# Notebook: nanobody variants against a RelE/ParE family toxin

The target is a type II toxin-antitoxin system RelE/ParE family toxin from a Deltaproteobacteria bacterium; the binder is a nanobody.

Target sequence: MKITLTEAFQRDAKTLAAPEQAALLEVLLKIPASLKDLHRHQGLGLRKIHASGVFEARVGLGLRIVFGYRENEIFLHRVGTHEDVRRYLKSL

Starting nanobody: QVQLQESGGGLVQPGGSLRLSCAASGTSIKDAVLGWYRQAPGKERELVASIRLGGRLDYAESVEGRFTISRDNVKNTLYLQMNSLKPEDTAMYYCRDILFLSWGQGTQVTVSS

Predicted structure:
């Protein structure tokens, strides 16, 4: 499975504290398996939020990640607070 | 795999019109965030117009009122109607699947006397 990091995602990730970056990495390692069996994503809150292939998952206690998934490829778009992610999703 | 193919470019006089098409395959156009970009020689690619998932239309200030983006879900095709063309609109025009970072091959628009 291929994972692509957008520039926006990289900028978001750079603003995170070290514990948050560690939590992000842990979630990224779990996402591929969770996409193949959605019942295995309990605790991640992984869900498809649009037919286009846009997904959301939890990162630690206060962050969310938004990504695209299609044809065994993952495109990381944003990571941030609930409010940051909600604002991004409205722009789609 | 998503494939995008642009067509409809050409040479046109100032004040003329062209309609660009972008035929999509591998995705439903109604479920995508698609846009038109252009790149003039020596410049960076710039977003010209886009249709968002909720149907909101975005235009660059330089083309608003002259260009119209639209789509045909039956033909799975995105369009750009370009009216009142100016020499400054001369560029290679590209269709893009914005969520999945795919580009078409481009179609040349040249506006010259």
């Amino acid at each position: 499975m291929k994972i692509t990091l957008t520039e926006a995602f990289q900028r978001d990730a750079k603003t995170l504290a070290a514990p948050e970056q560690a939590a992000l990495l842990e979630v990224l390692l779990k996402i591929p398996a969770s996409l193949k069996d959605l019942h295995r994503h309990q605790g991640l809150g992984l869900r498809k939020i649009h037919a286009s292939g846009v997904f959301e998952a939890r990162v630690g206690l206060g962050l969310r990640i938004v990504f695209g998934y299609r044809e065994n490829e993952i495109f990381l778009h944003r990571v941030g607070t609930h409010e940051d992610v909600r604002r991004y999703l409205k722009s789609l | 795999q998503v494939q995008l193919q642009e067509s409809g470019g050409g040479l046109v006089q100032p004040g003329g019109s062209l309609r660009l098409s972008c035929a999509a395959s591998g995705t439903s156009i109604k479920d995508a965030v698609l846009g038109w970009y252009r790149q003039a020689p020596g410049k960076e690619r710039e977003l010209v117009a886009s249709i968002r998932l909720g149907g909101r239309l975005d235009y660059a200030e330089s083309v608003e009122g002259r260009f119209t983006i639209s789509r045909d879900n039956v033909k799975n095709t995105l369009y750009l109607q370009m009216n009142s063309l100016k020499p400054e609109d001369t560029a290679m025009y590209y269709c893009r699947d914005i969520l999945f970072l795919s580009w078409g091959q481009g179609t040349q628009v040249t506006v010259s006397s």

Residues are numbered sequentially along each chain. Every structure, contact and binding effect below was computed from structural models; none was measured.

## F100Y

F100 sits in the nanobody's CDR3. In the parent sequence its ring lay against the target's S52, in a loop, and G53, G68, Y69, R70 and F75, all in strands. The substitution kept the ring and added a hydroxyl.

F100Y // probably a worse binder, by prediction.

Y100 hydrogen-bonded to the backbone of target S52 and G53 and still covered G68, Y69, R70 and F75. Elsewhere, binder L53 lost its backbone-to-backbone hydrogen bond with target L92. Perhaps the polar hydroxyl gained less than that loss cost. The parent stayed unchanged.

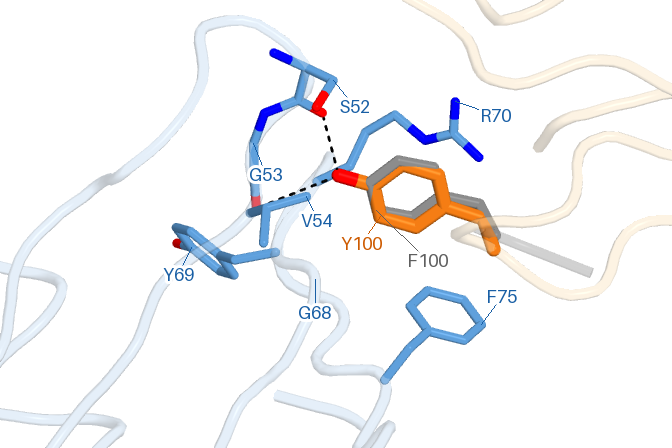
Close-up of F100Y, with the old side chain in gray, the new one in orange and target residues S52, G53, V54, G68, Y69, R70 and F75 in blue. Each close-up shows one of several predicted models, with close polar atoms joined by dashes; the text goes by what most predictions agree on, which may be fewer bonds.

## D31N/L53T/F100D

Three CDR positions changed together. D31 (CDR1) rested on target A51 and S52. L53 (CDR2) covered H50 and L92 and shared a backbone hydrogen bond with L92. F100 filled the patch described above.

For binding to the target, D31N/L53T/F100D was predicted to be strongly harmful.

The model gave no trustworthy placement for the variant, so no new contacts can be read. A charged aspartate in place of the aromatic F100 is a plausible contributor, but the trio cannot be separated. None was kept.

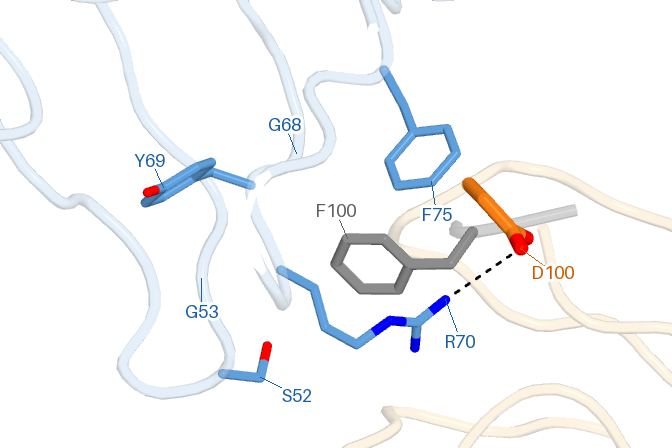
Close-up of F100D, with target residues S52, G53, G68, Y69, R70 and F75.

## R52K

R52, in CDR2, lay against target L92. Lysine is also long and positively charged.

With the parent sequence as the baseline, R52K was predicted to keep affinity for the target about level.

K52 held the same contact with L92, which fits the like-for-like exchange of charge. The parent kept R52.

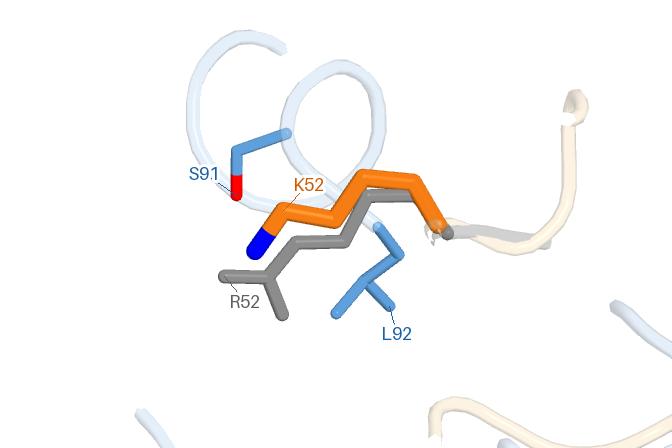
Close-up of R52K, with target residues S91 and L92.

## R52V/F100I/S102K

This variant replaced R52, which touched target L92; F100, with its broad contact across S52, G53, G68, Y69, R70 and F75; and S102, a CDR3 residue only grazing target R70.

Versus the parent sequence, the R52V/F100I/S102K variant was probably much the weaker binder, according to the models.

No reliable pose emerged. Isoleucine is greasy but lacks the aromatic ring of F100, and K102 would bring positive charge toward the target's positive R70. Either might have hurt; the combination does not say which. The parent was unchanged.

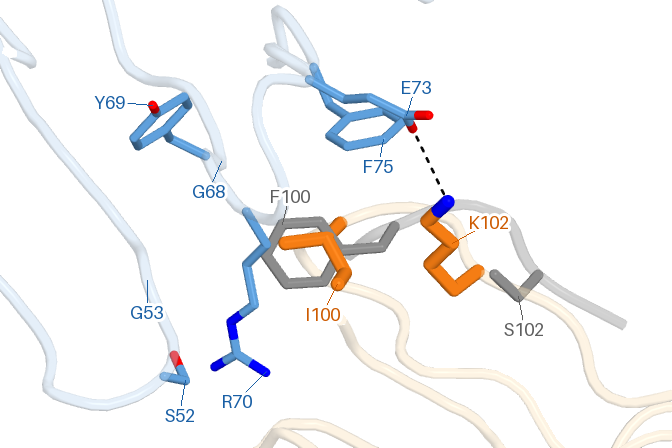
Close-up of F100I and S102K, with target residues S52, G53, G68, Y69, R70, E73 and F75.

## D31N

Here the CDR1 substitution was made alone. D31 touched target A51 and S52, both in a loop, and asparagine removes its negative charge at nearly the same size.

D31N // probably a neutral change, by prediction.

N31 met the same two residues. The charge on D31 therefore seems to have contributed little. D31 stayed in the parent.

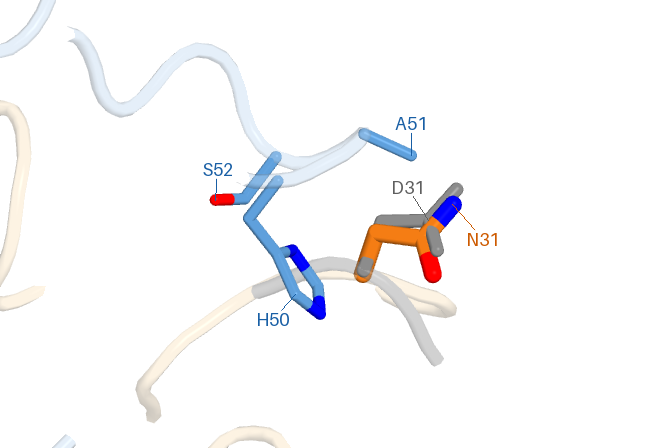
Close-up of D31N, with target residues H50, A51 and S52.

## L99D

L99, in CDR3, placed its side chain against target V54, while its backbone hydrogen-bonded to H77. The substitution put a negative charge where a greasy side chain had been.

For binding to the target, L99D was predicted to be very harmful.

The interface could not be modelled with confidence. The likely reason is that a charged group suits the nonpolar surface of V54 poorly. The parent kept L99.

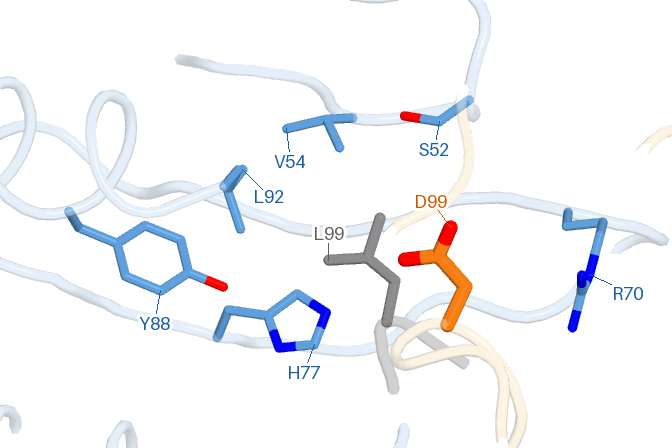
Close-up of L99D, laid onto the earlier design's pose, with target residues S52, V54, R70, H77, Y88 and L92.

## L53I

L53, in CDR2, covered target H50 and L92 and paired with L92 through a backbone hydrogen bond. Isoleucine has the same atoms in a different branching pattern.

With the parent sequence as the baseline, L53I was predicted to raise affinity for the target.

I53 made the same contacts as L53, while binder F100 gave up its touch on target G53. These contacts do not explain the gain. L53I was carried forward into the parent.

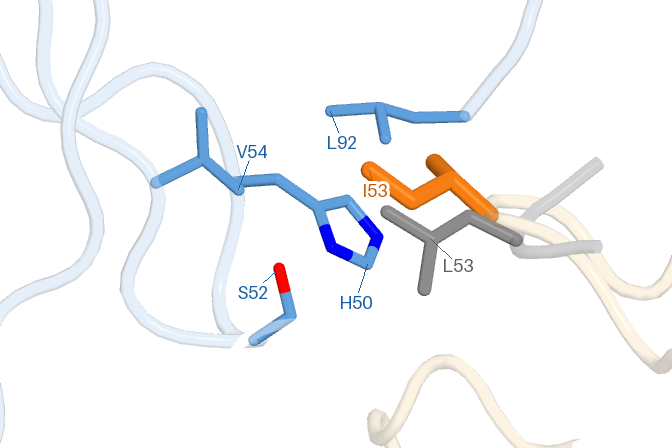
Close-up of L53I, with target residues H50, S52, V54 and L92.

## D31Y/G55N/L101Q

On the I53 parent, D31 touched target A51, G55 in CDR2 had no steady contact with the target, and L101 in CDR3 lay against F75. The three were replaced together.

Versus the parent sequence, the D31Y/G55N/L101Q variant was probably the stronger binder, as modelled.

Y31 reached both A51 and S52, N55 still touched nothing steadily, and Q101 remained against F75. The larger, aromatic Y31 may have helped by covering more of the loop, but the credit cannot be divided. All three substitutions joined I53 in the parent.

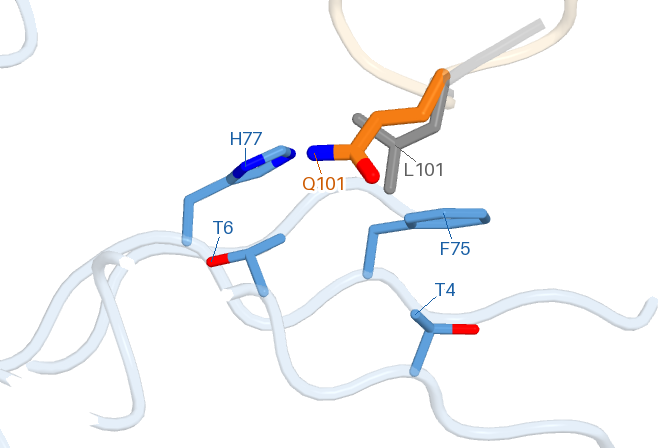
Close-up of L101Q, with target residues T4, T6, F75 and H77.

## D97N

D97, in CDR3, formed a salt bridge with target R70, which sits in a strand. Asparagine is close in size but uncharged.

D97N // probably a worse binder, by prediction.

N97 only grazed R70. An uncharged amide cannot form a salt bridge, and that loss is the likely cause. D97 was retained.

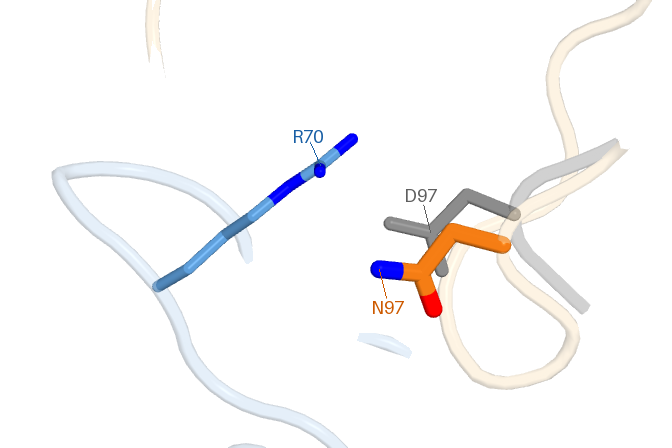
Close-up of D97N, with target residue R70.

## V33I

V33, in CDR1, had no steady contact with the target. Isoleucine is slightly larger and equally nonpolar.

For binding to the target, V33I was predicted to be beneficial.

I33 now reached target S52 and L92, and binder L99 added a contact with G53. The extra bulk probably filled space that valine had left open. V33I entered the parent, alongside Y31, I53, N55 and Q101.

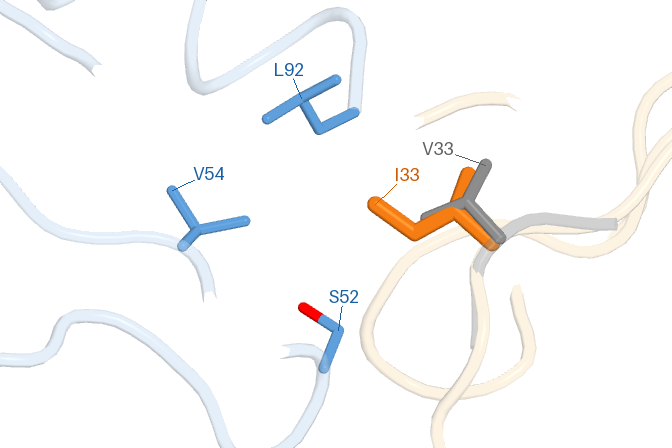
Close-up of V33I, with target residues S52, V54 and L92.

## R52K/G54Y/D97H

R52 lay against target L92, G54 (CDR2) grazed H50, and D97 held its salt bridge with R70. All three changed.

With the parent sequence as the baseline, R52K/G54Y/D97H was predicted to lower affinity for the target sharply.

K52 hydrogen-bonded to the backbone of S91 and touched S91 and L92; Y54 covered H50. But H97 barely met R70, and binder R56 lost a hydrogen bond to the backbone of L92. Losing the negative charge at 97 probably contributed, as with D97N, though the trio leaves the shares unresolved. The parent stood.

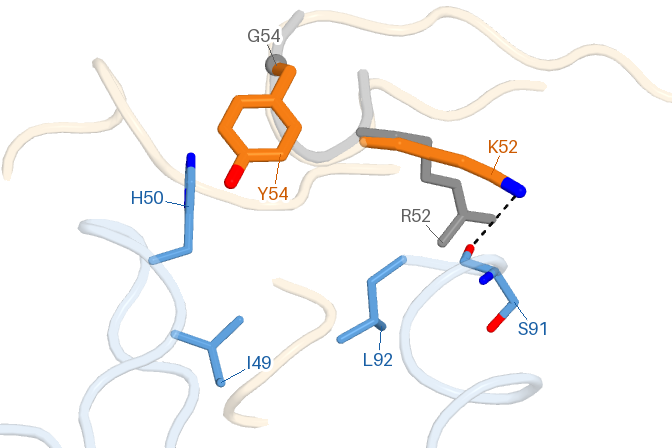
Close-up of R52K and G54Y, with target residues I49, H50, S91 and L92.

## D97I

Position 97 was then tested alone with a nonpolar side chain in place of the aspartate that bridged to target R70.

Versus the parent sequence, the D97I variant was probably far the weaker binder, by prediction.

I97 had no steady target contact, the nanobody's modelled pose shifted, and L99 lost its touch on G53. A nonpolar group cannot answer the positive charge of R70, which is the likely root of the loss. D97 stayed.

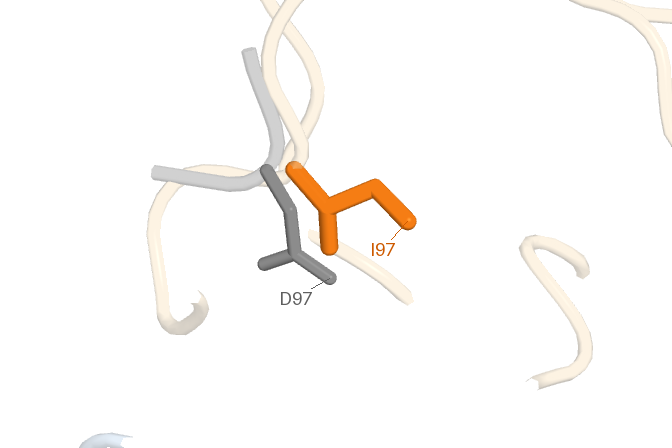
Close-up of D97I, with the old binder laid onto the new pose and no target residue close enough to be drawn.

## R52K/G54E/Q101E

R52 touched target L92, G54 grazed H50, and Q101 lay against F75. The variant exchanged one positive residue for another and introduced two negative ones.

R52K/G54E/Q101E // probably a neutral change, by prediction.

K52 kept L92 and hydrogen-bonded to the backbone of S91, E54 still only grazed H50, and E101 touched T6 as well as F75. These small additions produced no predicted net gain. None was carried forward.

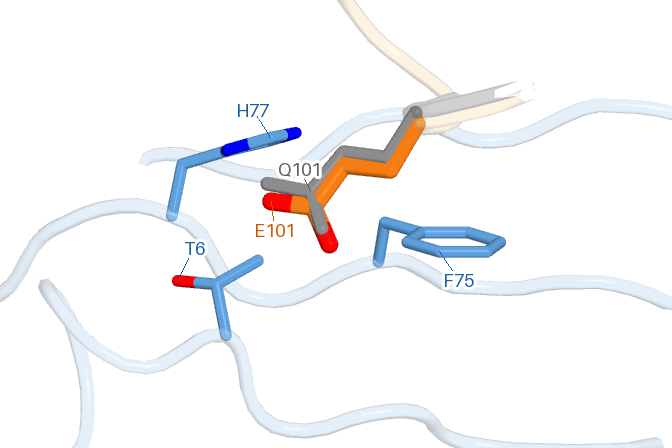
Close-up of Q101E, with target residues T6, F75 and H77.

## F100Q

In the current parent, F100 covered target G68, Y69, R70 and F75. Glutamine replaced its ring with a polar, uncharged chain.

For binding to the target, F100Q was predicted to be severely harmful.

The model could not settle on a credible pose. Losing the nonpolar aromatic surface is the likely reason. F100 was retained.

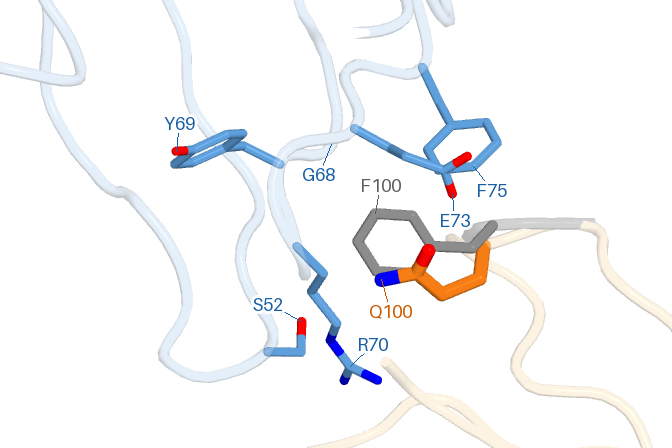
Close-up of F100Q, with target residues S52, G68, Y69, R70, E73 and F75.

## Y31D/R52N/F100G

Y31 touched target A51, R52 touched L92, and F100 covered G68, Y69, R70 and F75. Each was replaced by a smaller residue.

With the parent sequence as the baseline, Y31D/R52N/F100G was predicted to lower affinity for the target greatly.

No dependable contacts were modelled. Glycine leaves nothing of the F100 side chain, a probable contributor, but the three effects were not isolated. The parent was unchanged.

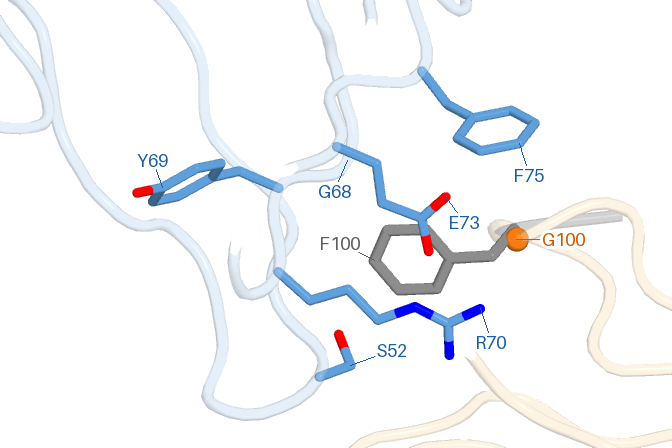
Close-up of F100G, laid onto the earlier design's pose, with target residues S52, G68, Y69, R70, E73 and F75.

## D97G

This substitution removed the D97 side chain, and with it the partner for target R70.

Versus the parent sequence, the D97G variant was probably a much weaker binder, as computed.

The pose was too uncertain to interpret. Loss of the negative charge again offers the simplest explanation. D97 remained.

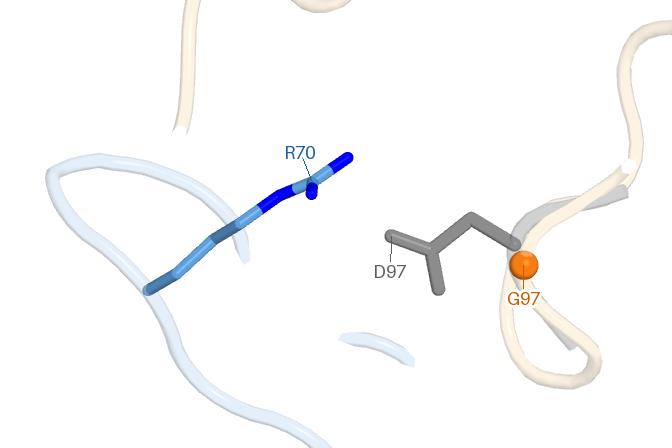
Close-up of D97G, laid onto the earlier design's pose, with target residue R70.

## I33L/G54P/L99P

I33 touched target S52 and L92, and G54 grazed H50. L99 lay against S52, G53, V54, G68 and H77, with a backbone hydrogen bond to H77.

I33L/G54P/L99P // probably a far worse binder, by prediction.

No firm placement resulted. Proline's smaller side chain may have covered less of the L99 patch, but the combination cannot show how much each change mattered. The parent kept all three residues.

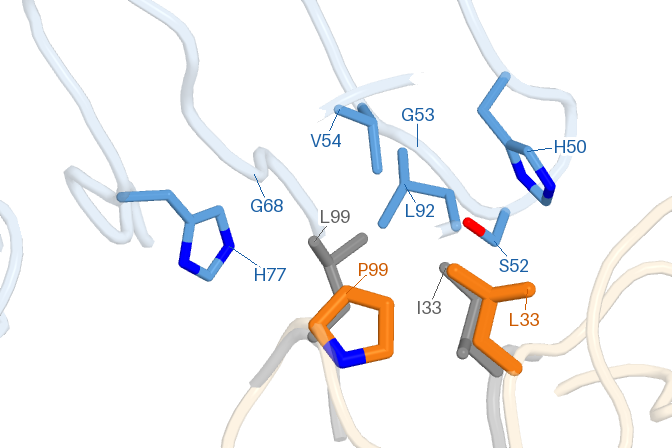
Close-up of L99P and I33L, with target residues H50, S52, G53, V54, G68, H77 and L92.

## I53D

I53 covered target H50 and L92 and shared a backbone hydrogen bond with L92. Aspartate put a charge there.

For binding to the target, I53D was predicted to be highly harmful.

D53 kept those contacts and added a hydrogen bond to H50, and L99 gained L92. Yet I33 lost both S52 and L92, and R56 lost its hydrogen bond to the backbone of K90. A charge beside this nonpolar cluster probably cost more than the new bond returned. I53 stayed.

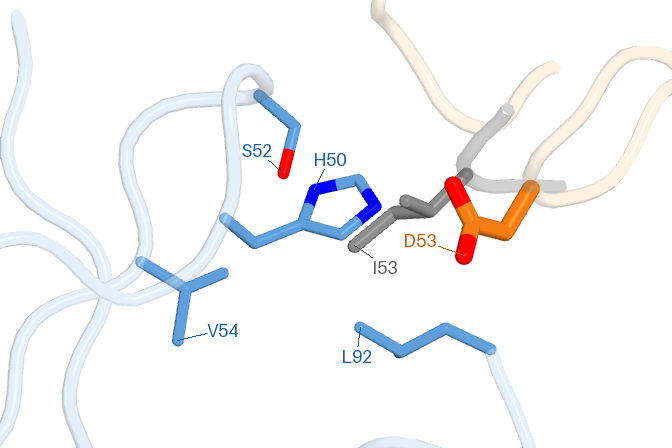
Close-up of I53D, with target residues H50, S52, V54 and L92.

## The final sequence

The last parent sequence was the overall best, predicted to bind far better than the starting nanobody. It carries D31Y, V33I, L53I, G55N and L101Q.

Final nanobody: QVQLQESGGGLVQPGGSLRLSCAASGTSIKYAILGWYRQAPGKERELVASIRIGNRLDYAESVEGRFTISRDNVKNTLYLQMNSLKPEDTAMYYCRDILFQSWGQGTQVTVSS

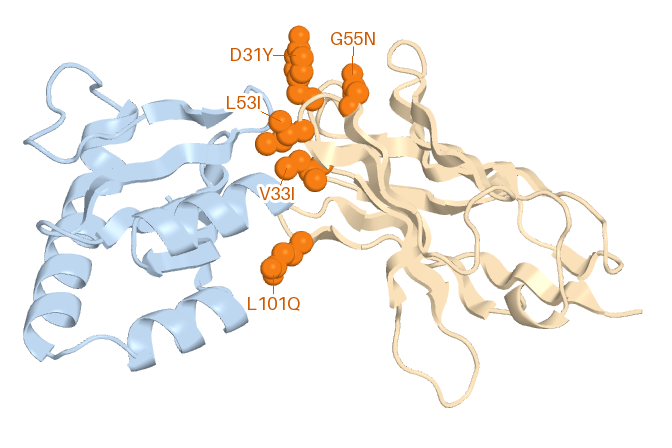
The whole final complex, with the target in pale blue, the binder in pale orange and the side chains that differ from the start as orange spheres.

## What this target wants from a binder

The predictions favor a nonpolar CDR3 core anchored by one negative charge. At binder position 100, phenylalanine suits the target patch of G68, Y69, R70 and F75: tyrosine was predicted worse and glutamine far worse, while aspartate, isoleucine and glycine appeared only in failing combinations. Position 99 favors leucine against V54 and its neighbors; aspartate there was strongly disfavored. Position 97 needs aspartate to pair with target R70, since asparagine, isoleucine and glycine all lost ground on their own.

Around target H50, S52 and L92, the predictions favor isoleucine at binder positions 33 and 53, and advise against a charge at 53. Position 52 accepts arginine or lysine. R56, never varied, hydrogen-bonds to the backbone of K90 and L92 in the final model and seems worth keeping.

The edges are more forgiving. Position 31 tolerated asparagine for aspartate, and tyrosine arrived there in a favorable trio, so its own share is unknown, as are those of N55 and Q101. The main things to avoid are charge or lost bulk in the nonpolar core, and any loss of the negative charge facing R70.